A binder for this site on endoribonuclease YbeY, from a Chloroflexaceae bacterium, has to cover aromatic and aliphatic side chains spread over a sheet, a helix and a loop. It must also accommodate the acidic groups among them, which are costly to take out of water without a partner.

Target sequence: MVGVHVAPSVDSAVDLPLIQRTVALVLKYECVGEPIEVGVFVADDTALQQYNRLYRGIDAPTDVLSFVNDTDETPFQSLSRYRYLGDLALSYERVQAQATQYGHAVERELAYLVTHGMLHLLGYDHERDEAEANLMRSHEEAIMHLLGLSRLASDSDSFALSP

Starting minibinder, 66 residues: DEDYYEEFREQIEEAFKDDPEAREQALEILEKAREQGKSPATIRLFLHLFSIFGLEEVLRAFFGPQ

Modelled complex:
């Protein structure tokens, strides 16, 4: 069960079915078979910077935040039939800016941030050591490939041939 | 599913049994989300953010300037 909310400050059409498909694919790829509850909040840079300051103590811009459900710190418990993973917040302004900066489709950047945040909710970390960072990156690449949104999925990339 | 709304109401009543103002605020979020036809997962998102950031942030972020 995926709840998606788009903040009123986001003045663009957001691909909600893509968010839902990406969440479902991450759960399938990570072999999560139990019923899951997760929320996805699509907001802007101002909100994400504020959340980063209040939640992490870092007053800096960020593109995605994961609010892990730590059962002893959350006043609301999971519904009996669902495992509540927690929630994601992402900045649609960062999605658009990064898509423009790197020459990628907006949908590719959106799916990447959702994938990245979902793997964090599932316990992956890229800041503790290199082995964990490599594992997380390999899972991200596999999931993005399965979505058909990999940078390296195009035949045009083969123009740089090597025997 | 109306069963989810009743479950949220019960969780709000218990979580804020000693804080009537916070309880009323959380129930307001629940009713606003229900009136807009938000899913149970979206309501959980609202309530989780309320618990972290407070009423003003949830109202602004989800319902616009107040």
């Amino acid at each position: 069960m995926v709840g998606v909310h788009v903040a009123p400050s986001v003045d663009s059409a957001v691909d909600l079915p893509l968010i839902q498909r990406t969440v479902a694919l991450v759960l399938k790829y990570e072999c999560v078979g139990e019923p899951i509850e997760v929320g996805v909040f699509v907001a802007d840079d101002t909100a994400l910077q504020q959340y980063n300051r209040l939640y992490r103590g870092i007053d800096a811009p960020t593109d995605v935040l994961s609010f892990v459900n730590d059962t002893d710190e959350t006043p609301f418990q999971s519904l009996s039939r669902y495992r509540y993973l927690g929630d994601l917040a992402l900045s649609y302004e960062r999605v658009q800016a990064q898509a423009t900066q790197y020459g990628h489709a907006v949908e590719r950047e959106l799916a990447y941030l959702v994938t990245h945040g979902m793997l964090h909710l599932l316990g992956y970390d890229h800041e503790r050591d290199e082995a964990e960072a490599n594992l997380m990156r390999s899972h991200e690449e596999a999931i993005m490939h399965l979505l058909g949104l990999s940078r390296l999925a195009s035949d045009s990339d083969s123009f740089a041939l090597s025997p | 599913d109306e069963d989810y709304y009743e479950e949220f109401r019960e969780q709000i009543e218990e979580a804020f049994k000693d804080d009537p103002e916070a309880r009323e605020q959380a129930l307001e979020i629940l009713e606003k989300a229900r009136e807009q036809g938000k899913s149970p997962a979206t309501i959980r998102l609202f309530l989780h953010l309320f618990s972290i950031f407070g009423l003003e942030e949830v109202l602004r972020a989800f319902f616009g300037p107040q």

All structures and binding outcomes described here come from a predictive model, not from measurement. Each mutant is compared with the parent sequence, the best design up to that point.

## Mutant 1: A61V

Binder Ala61, in helix 4, rests against target Phe41. What happens when it grows into valine?

Prediction: The mutant is disfavored by the calculation. Val61 keeps the Phe41 contact, and its backbone gains a hydrogen bond to target His5. The cost may lie in valine's β-branched side chain, which suits a helix less well than alanine.

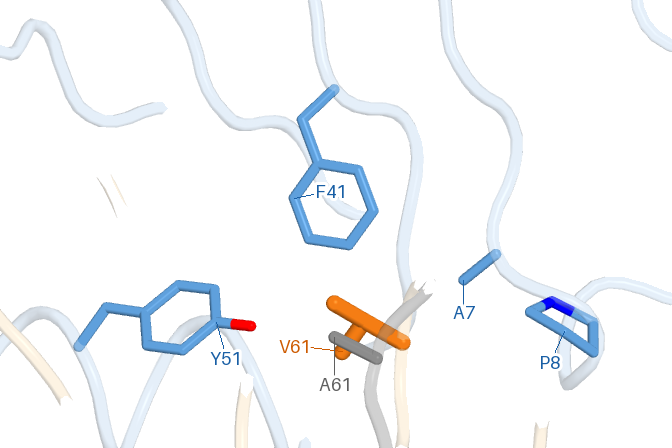
A61V, with the old side chain in gray, the new one in orange and target Ala7, Pro8, Phe41 and Tyr51 in blue. Each close-up shows one of several predicted models, with close polar atoms joined by dashes; only those that persist from model to model count as bonds in the text.

## Mutant 2: A61I

How does isoleucine fare in place of the same alanine beside target Phe41?

Prediction: The calculation disfavors it. Ile61 reaches target Tyr51 as well as Phe41, but as with valine, bulk and β-branching probably outweigh the added contact. Ala61 stays.

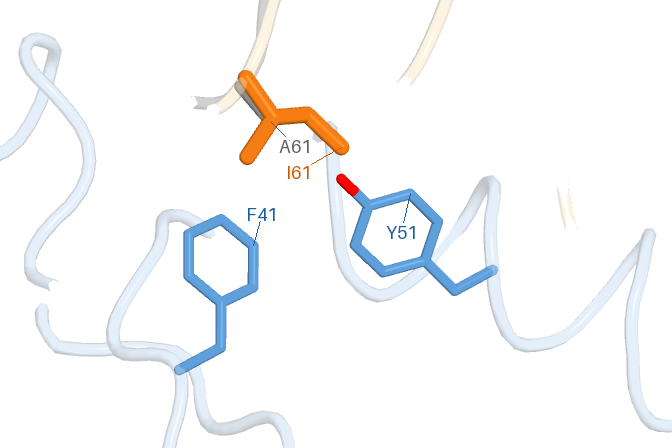
A61I beside target Phe41 and Tyr51.

## Mutant 3: V58M

Binder Val58, in helix 4, has no consistent contact with the target. What does methionine do here?

Prediction: This edit is favored by the calculation and enters the parent sequence. Met58 lies against target Tyr51, while binder Glu57 gives up its hydrogen bond and packing with that residue. The longer, flexible side chain plausibly covers an aromatic surface that valine cannot reach.

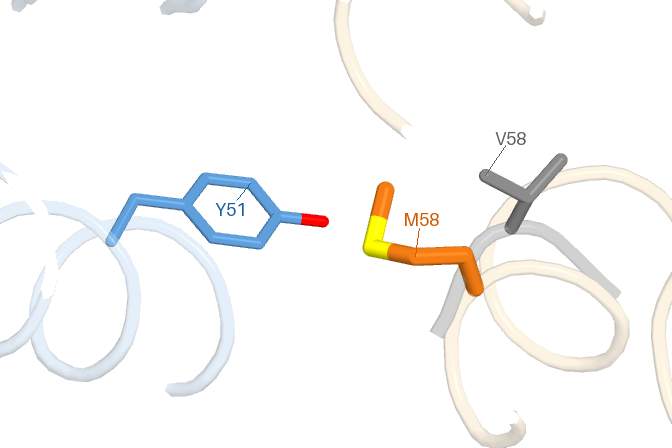
V58M with target Tyr51.

## Mutant 4: F46W

Binder Phe46, in helix 3, leans on His5 in a target strand. What follows from changing it to tryptophan?

Prediction: The mutant is strongly disfavored. Trp46 only grazes His5, and binder Phe53 loses contact with target Tyr55. The double ring may fit poorly against the strand and shift the helix.

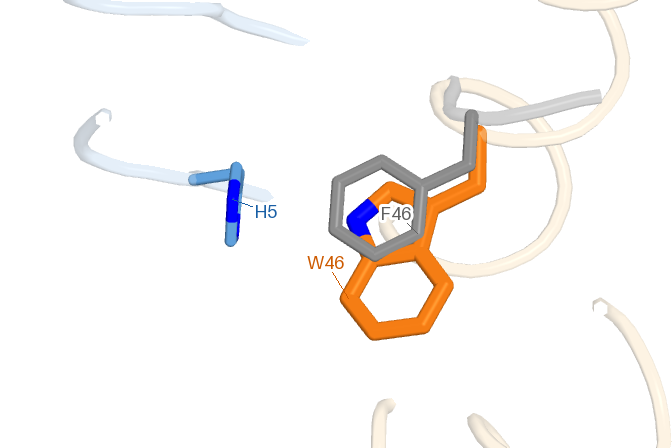
F46W next to target His5.

## Mutant 5: F62H

Binder Phe62, in helix 4, touches target Phe41 and makes a backbone hydrogen bond to target His5. How does histidine compare?

Prediction: It is heavily disfavored by the calculation. His62 loses both interactions and merely brushes target His5 and Pro8, while binder Met58 leaves target Tyr51. A smaller, polar ring is probably a poor partner for Phe41.

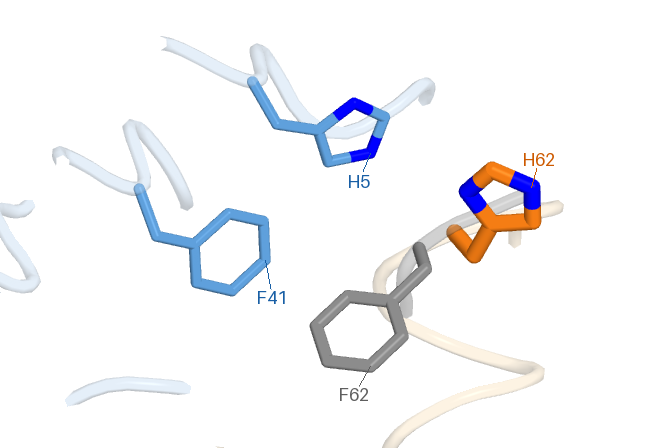
F62H with target His5 and Phe41.

## Mutant 6: L47D

Binder Leu47, in helix 3, meets Phe76 on the target loop. What is the effect of aspartate?

Prediction: The calculation strongly disfavors it. The binder cannot be placed reliably on the target, so there are no new contacts to interpret. A likely cause is the cost of burying a charge beside a phenyl ring.

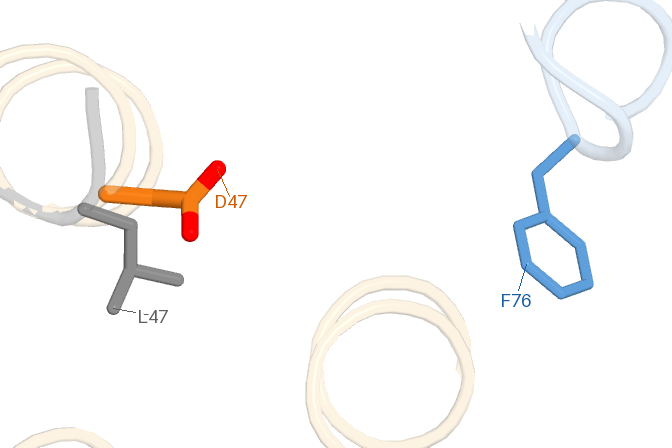
L47D with target Phe76.

## Mutant 7: I12F

Binder Ile12 contacts the same target Phe76 from helix 1. What if it becomes phenylalanine?

Prediction: This mutant is disfavored by a wide margin. Phe12 makes no lasting target contact, and binder Phe16 also loses Phe76. The added ring seems to disturb the cluster that receives the target's ring.

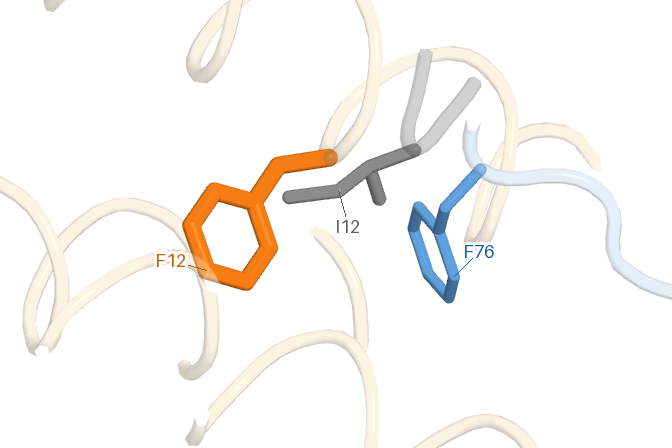
I12F with target Phe76.

## Mutant 8: H48R

Binder His48, in helix 3, sits against target Phe67 and Tyr84 and hydrogen-bonds to Tyr84 and Asp87. How does arginine behave there?

Prediction: It is strongly disfavored by the calculation. Arg48 forms a salt bridge with target Asp87 and hydrogen bonds to Tyr84 and the backbone of Phe67 and Val68. These contacts do not explain the result, though the loss of packing on Tyr84, and between binder Met58 and target Tyr51, may signal a poorer fit.

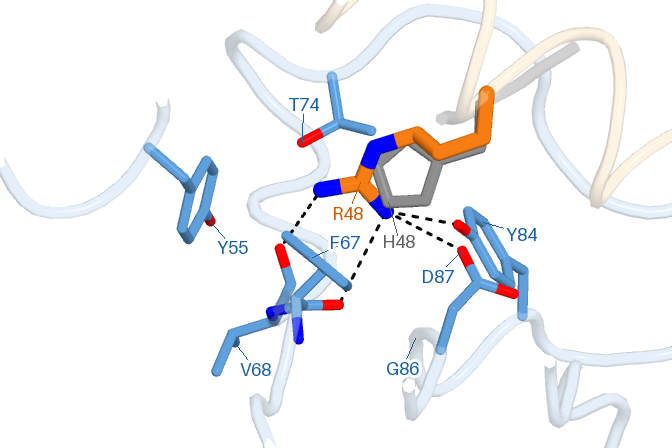
H48R among target Phe67, Val68, Thr74, Tyr84 and Asp87.

## Mutant 9: F62R

What happens when arginine replaces binder Phe62, the partner of target Phe41 and His5?

Prediction: The calculation disfavors this sharply. Arg62 touches target Pro8 instead, and the backbone hydrogen bond to His5 disappears. Together with F62H, this suggests that the position needs a nonpolar ring.

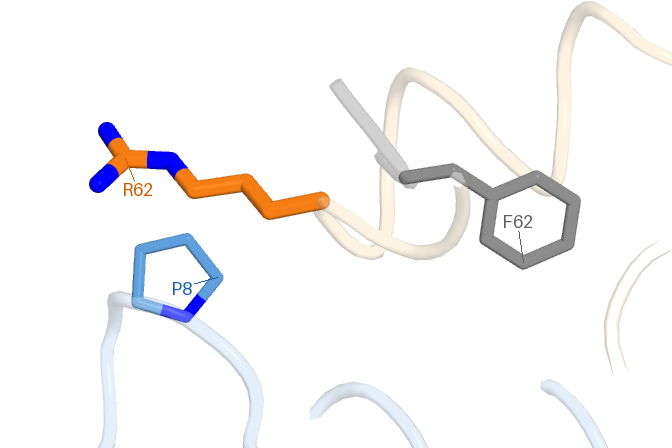
F62R near target Pro8, with the old binder laid onto the new pose.

## Mutant 10: F53Y

Binder Phe53, in helix 3, nestles among target Tyr51, Leu54, Tyr55 and Phe67. What does adding tyrosine's hydroxyl do?

Prediction: The edit is strongly disfavored, and no dependable bound arrangement emerges. Judging from the parent sequence's contacts, the pocket may offer the hydroxyl too little room or no hydrogen-bond partner.

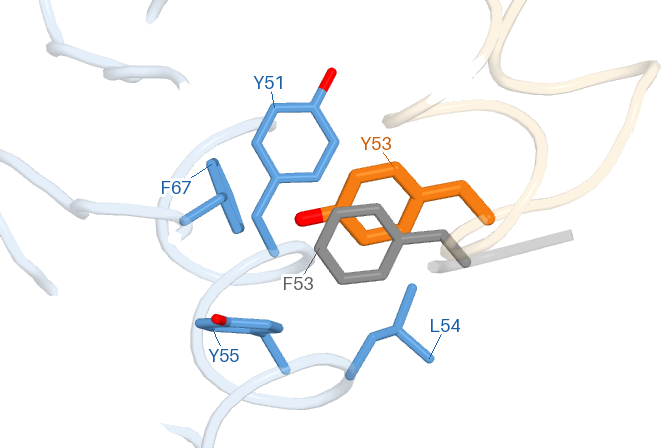
F53Y with target Tyr51, Leu54, Tyr55 and Phe67.

## Mutant 11: Q11E

Binder Gln11, in helix 1, lies alongside target Phe76. How does the similarly shaped but charged glutamate compare?

Prediction: The calculation is about neutral, and Gln11 is retained. Glu11 keeps Phe76, touches target Leu79 and hydrogen-bonds to target Ser78, while binder Arg44 loses its hydrogen bond to the backbone of target Gln77. Gains and losses may cancel.

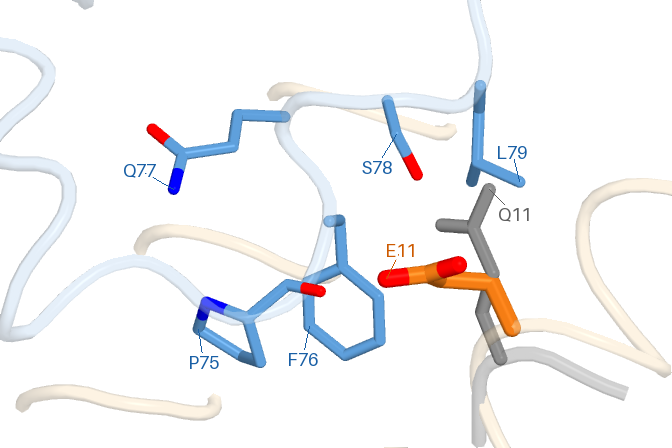
Q11E beside the target stretch from Pro75 to Leu79.

## Mutant 12: F8L

Binder Phe8, in helix 1, contacts target Leu79. What comes of exchanging it for leucine?

Prediction: The exchange is disfavored by the calculation. Leu8 still meets Leu79, but binder Ile12 loses target Phe76. The ring may therefore help position its neighbors against the loop.

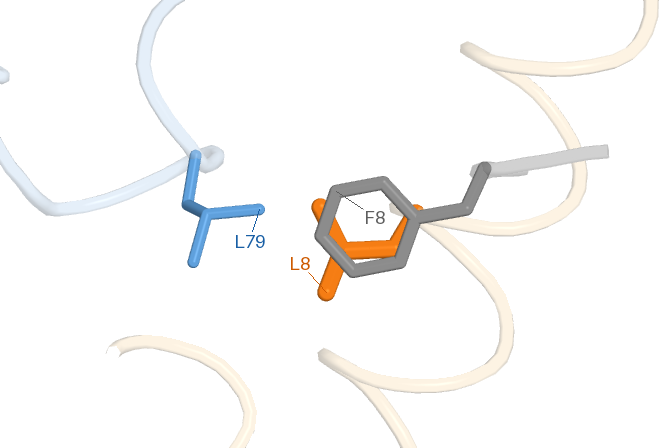
F8L next to target Leu79.

## Mutant 13: L49Y

Binder Leu49, in helix 3, touches target Phe41 and Phe67. How does tyrosine fare beside these rings?

Prediction: The calculation disfavors it. Tyr49 keeps Phe41 but trades Phe67 for target Tyr51, and binder Arg44 loses its packing along target Phe76, Gln77 and Ser78. The larger side chain probably changes how helix 3 is seated.

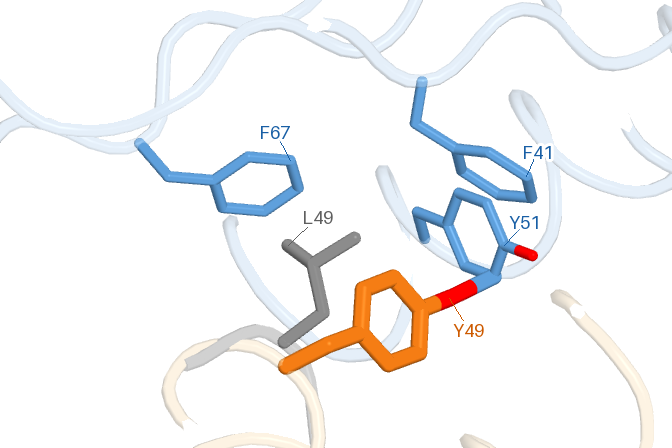
L49Y among target Phe41, Tyr51 and Phe67.

## Mutant 14: F8I

What if isoleucine takes the place of binder Phe8 against target Leu79?

Prediction: This mutant is disfavored. As with leucine, the Leu79 contact survives while binder Ile12 parts from target Phe76, which supports the idea that smaller aliphatic groups cannot brace this region as the ring does.

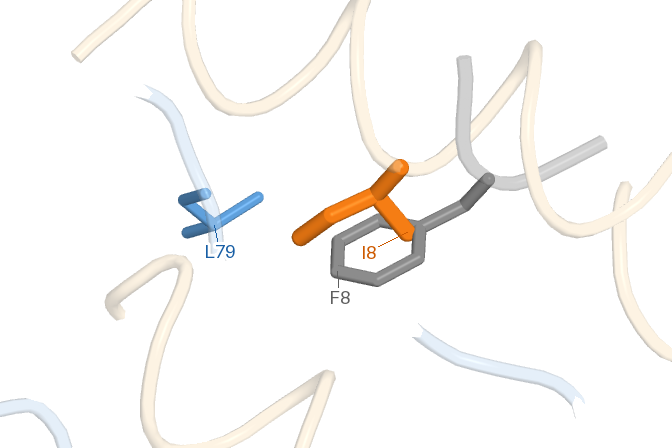
F8I next to target Leu79.

## Mutant 15: L49R

Binder Leu49, the neighbor of target Phe41 and Phe67, now becomes arginine. What is the result?

Prediction: The edit is heavily disfavored by the calculation. Arg49 touches both rings and target Tyr51 and forms a salt bridge with target Asp87, yet binder Arg44 loses the same loop packing as in L49Y. Extra size may hurt in both mutants, with charge burial adding to the cost here.

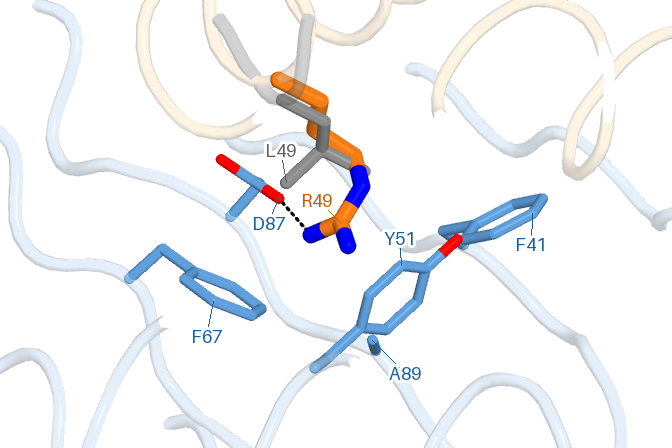
L49R with target Phe41, Tyr51, Phe67 and Asp87.

## Mutant 16: T42V

Binder Thr42, in helix 3, only skims target Gly3, Val4 and His5. What happens when valine puts a methyl in place of its hydroxyl?

Prediction: The calculation favors the mutant, and the edit is kept. Val42 settles against Gly3 and His5, and binder Leu55 gains contact with target Gln50. A nonpolar group of the same shape is probably easier to bury against the strand.

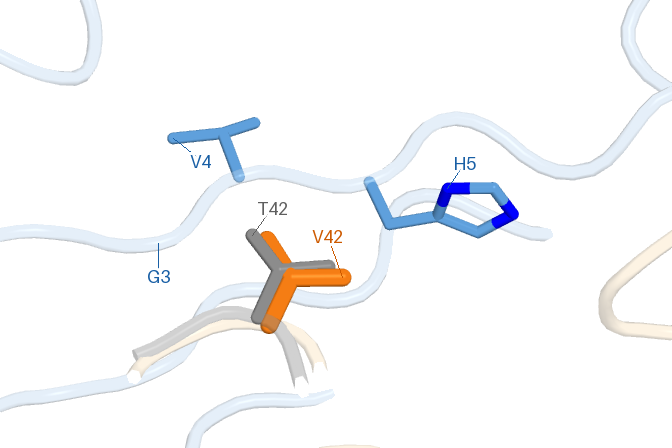
T42V beside target Gly3, Val4 and His5.

## What this target wants from a binder

The best design carries V58M and T42V. The calculation strongly favors it over the starting sequence, and its interface is predicted with confidence.

Final sequence: DEDYYEEFREQIEEAFKDDPEAREQALEILEKAREQGKSPAVIRLFLHLFSIFGLEEMLRAFFGPQ

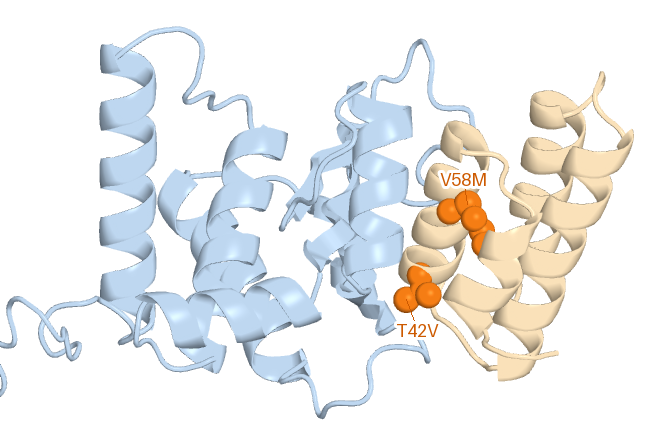
The final complex, with the target in pale blue, the binder in pale orange and the V58M and T42V side chains as orange spheres.

The predictions favor a largely nonpolar face on binder helix 3: valine at 42 and phenylalanine at 46 against the target's first strand, leucine at 49 against target Phe41 and Phe67, and phenylalanine at 53 in the aromatic pocket. Polar residues answer the target's acids, with binder His48 bonding to Asp87 and binder Arg44, which is never edited, pairing with Glu37.

On one flank, binder Ile12, Phe16 and Leu47 gather around target Phe76, and binder Phe8 meets target Leu79, while position 11 accepts glutamine or glutamate. On the other, the predictions favor a long, flexible methionine at 58, a small alanine at 61 and phenylalanine at 62.

They disfavor enlarging side chains that already fit, shrinking Phe8, and placing polar or charged groups in the nonpolar contacts, even when a new salt bridge forms. Both favored edits instead add nonpolar contact where the binder has little or none.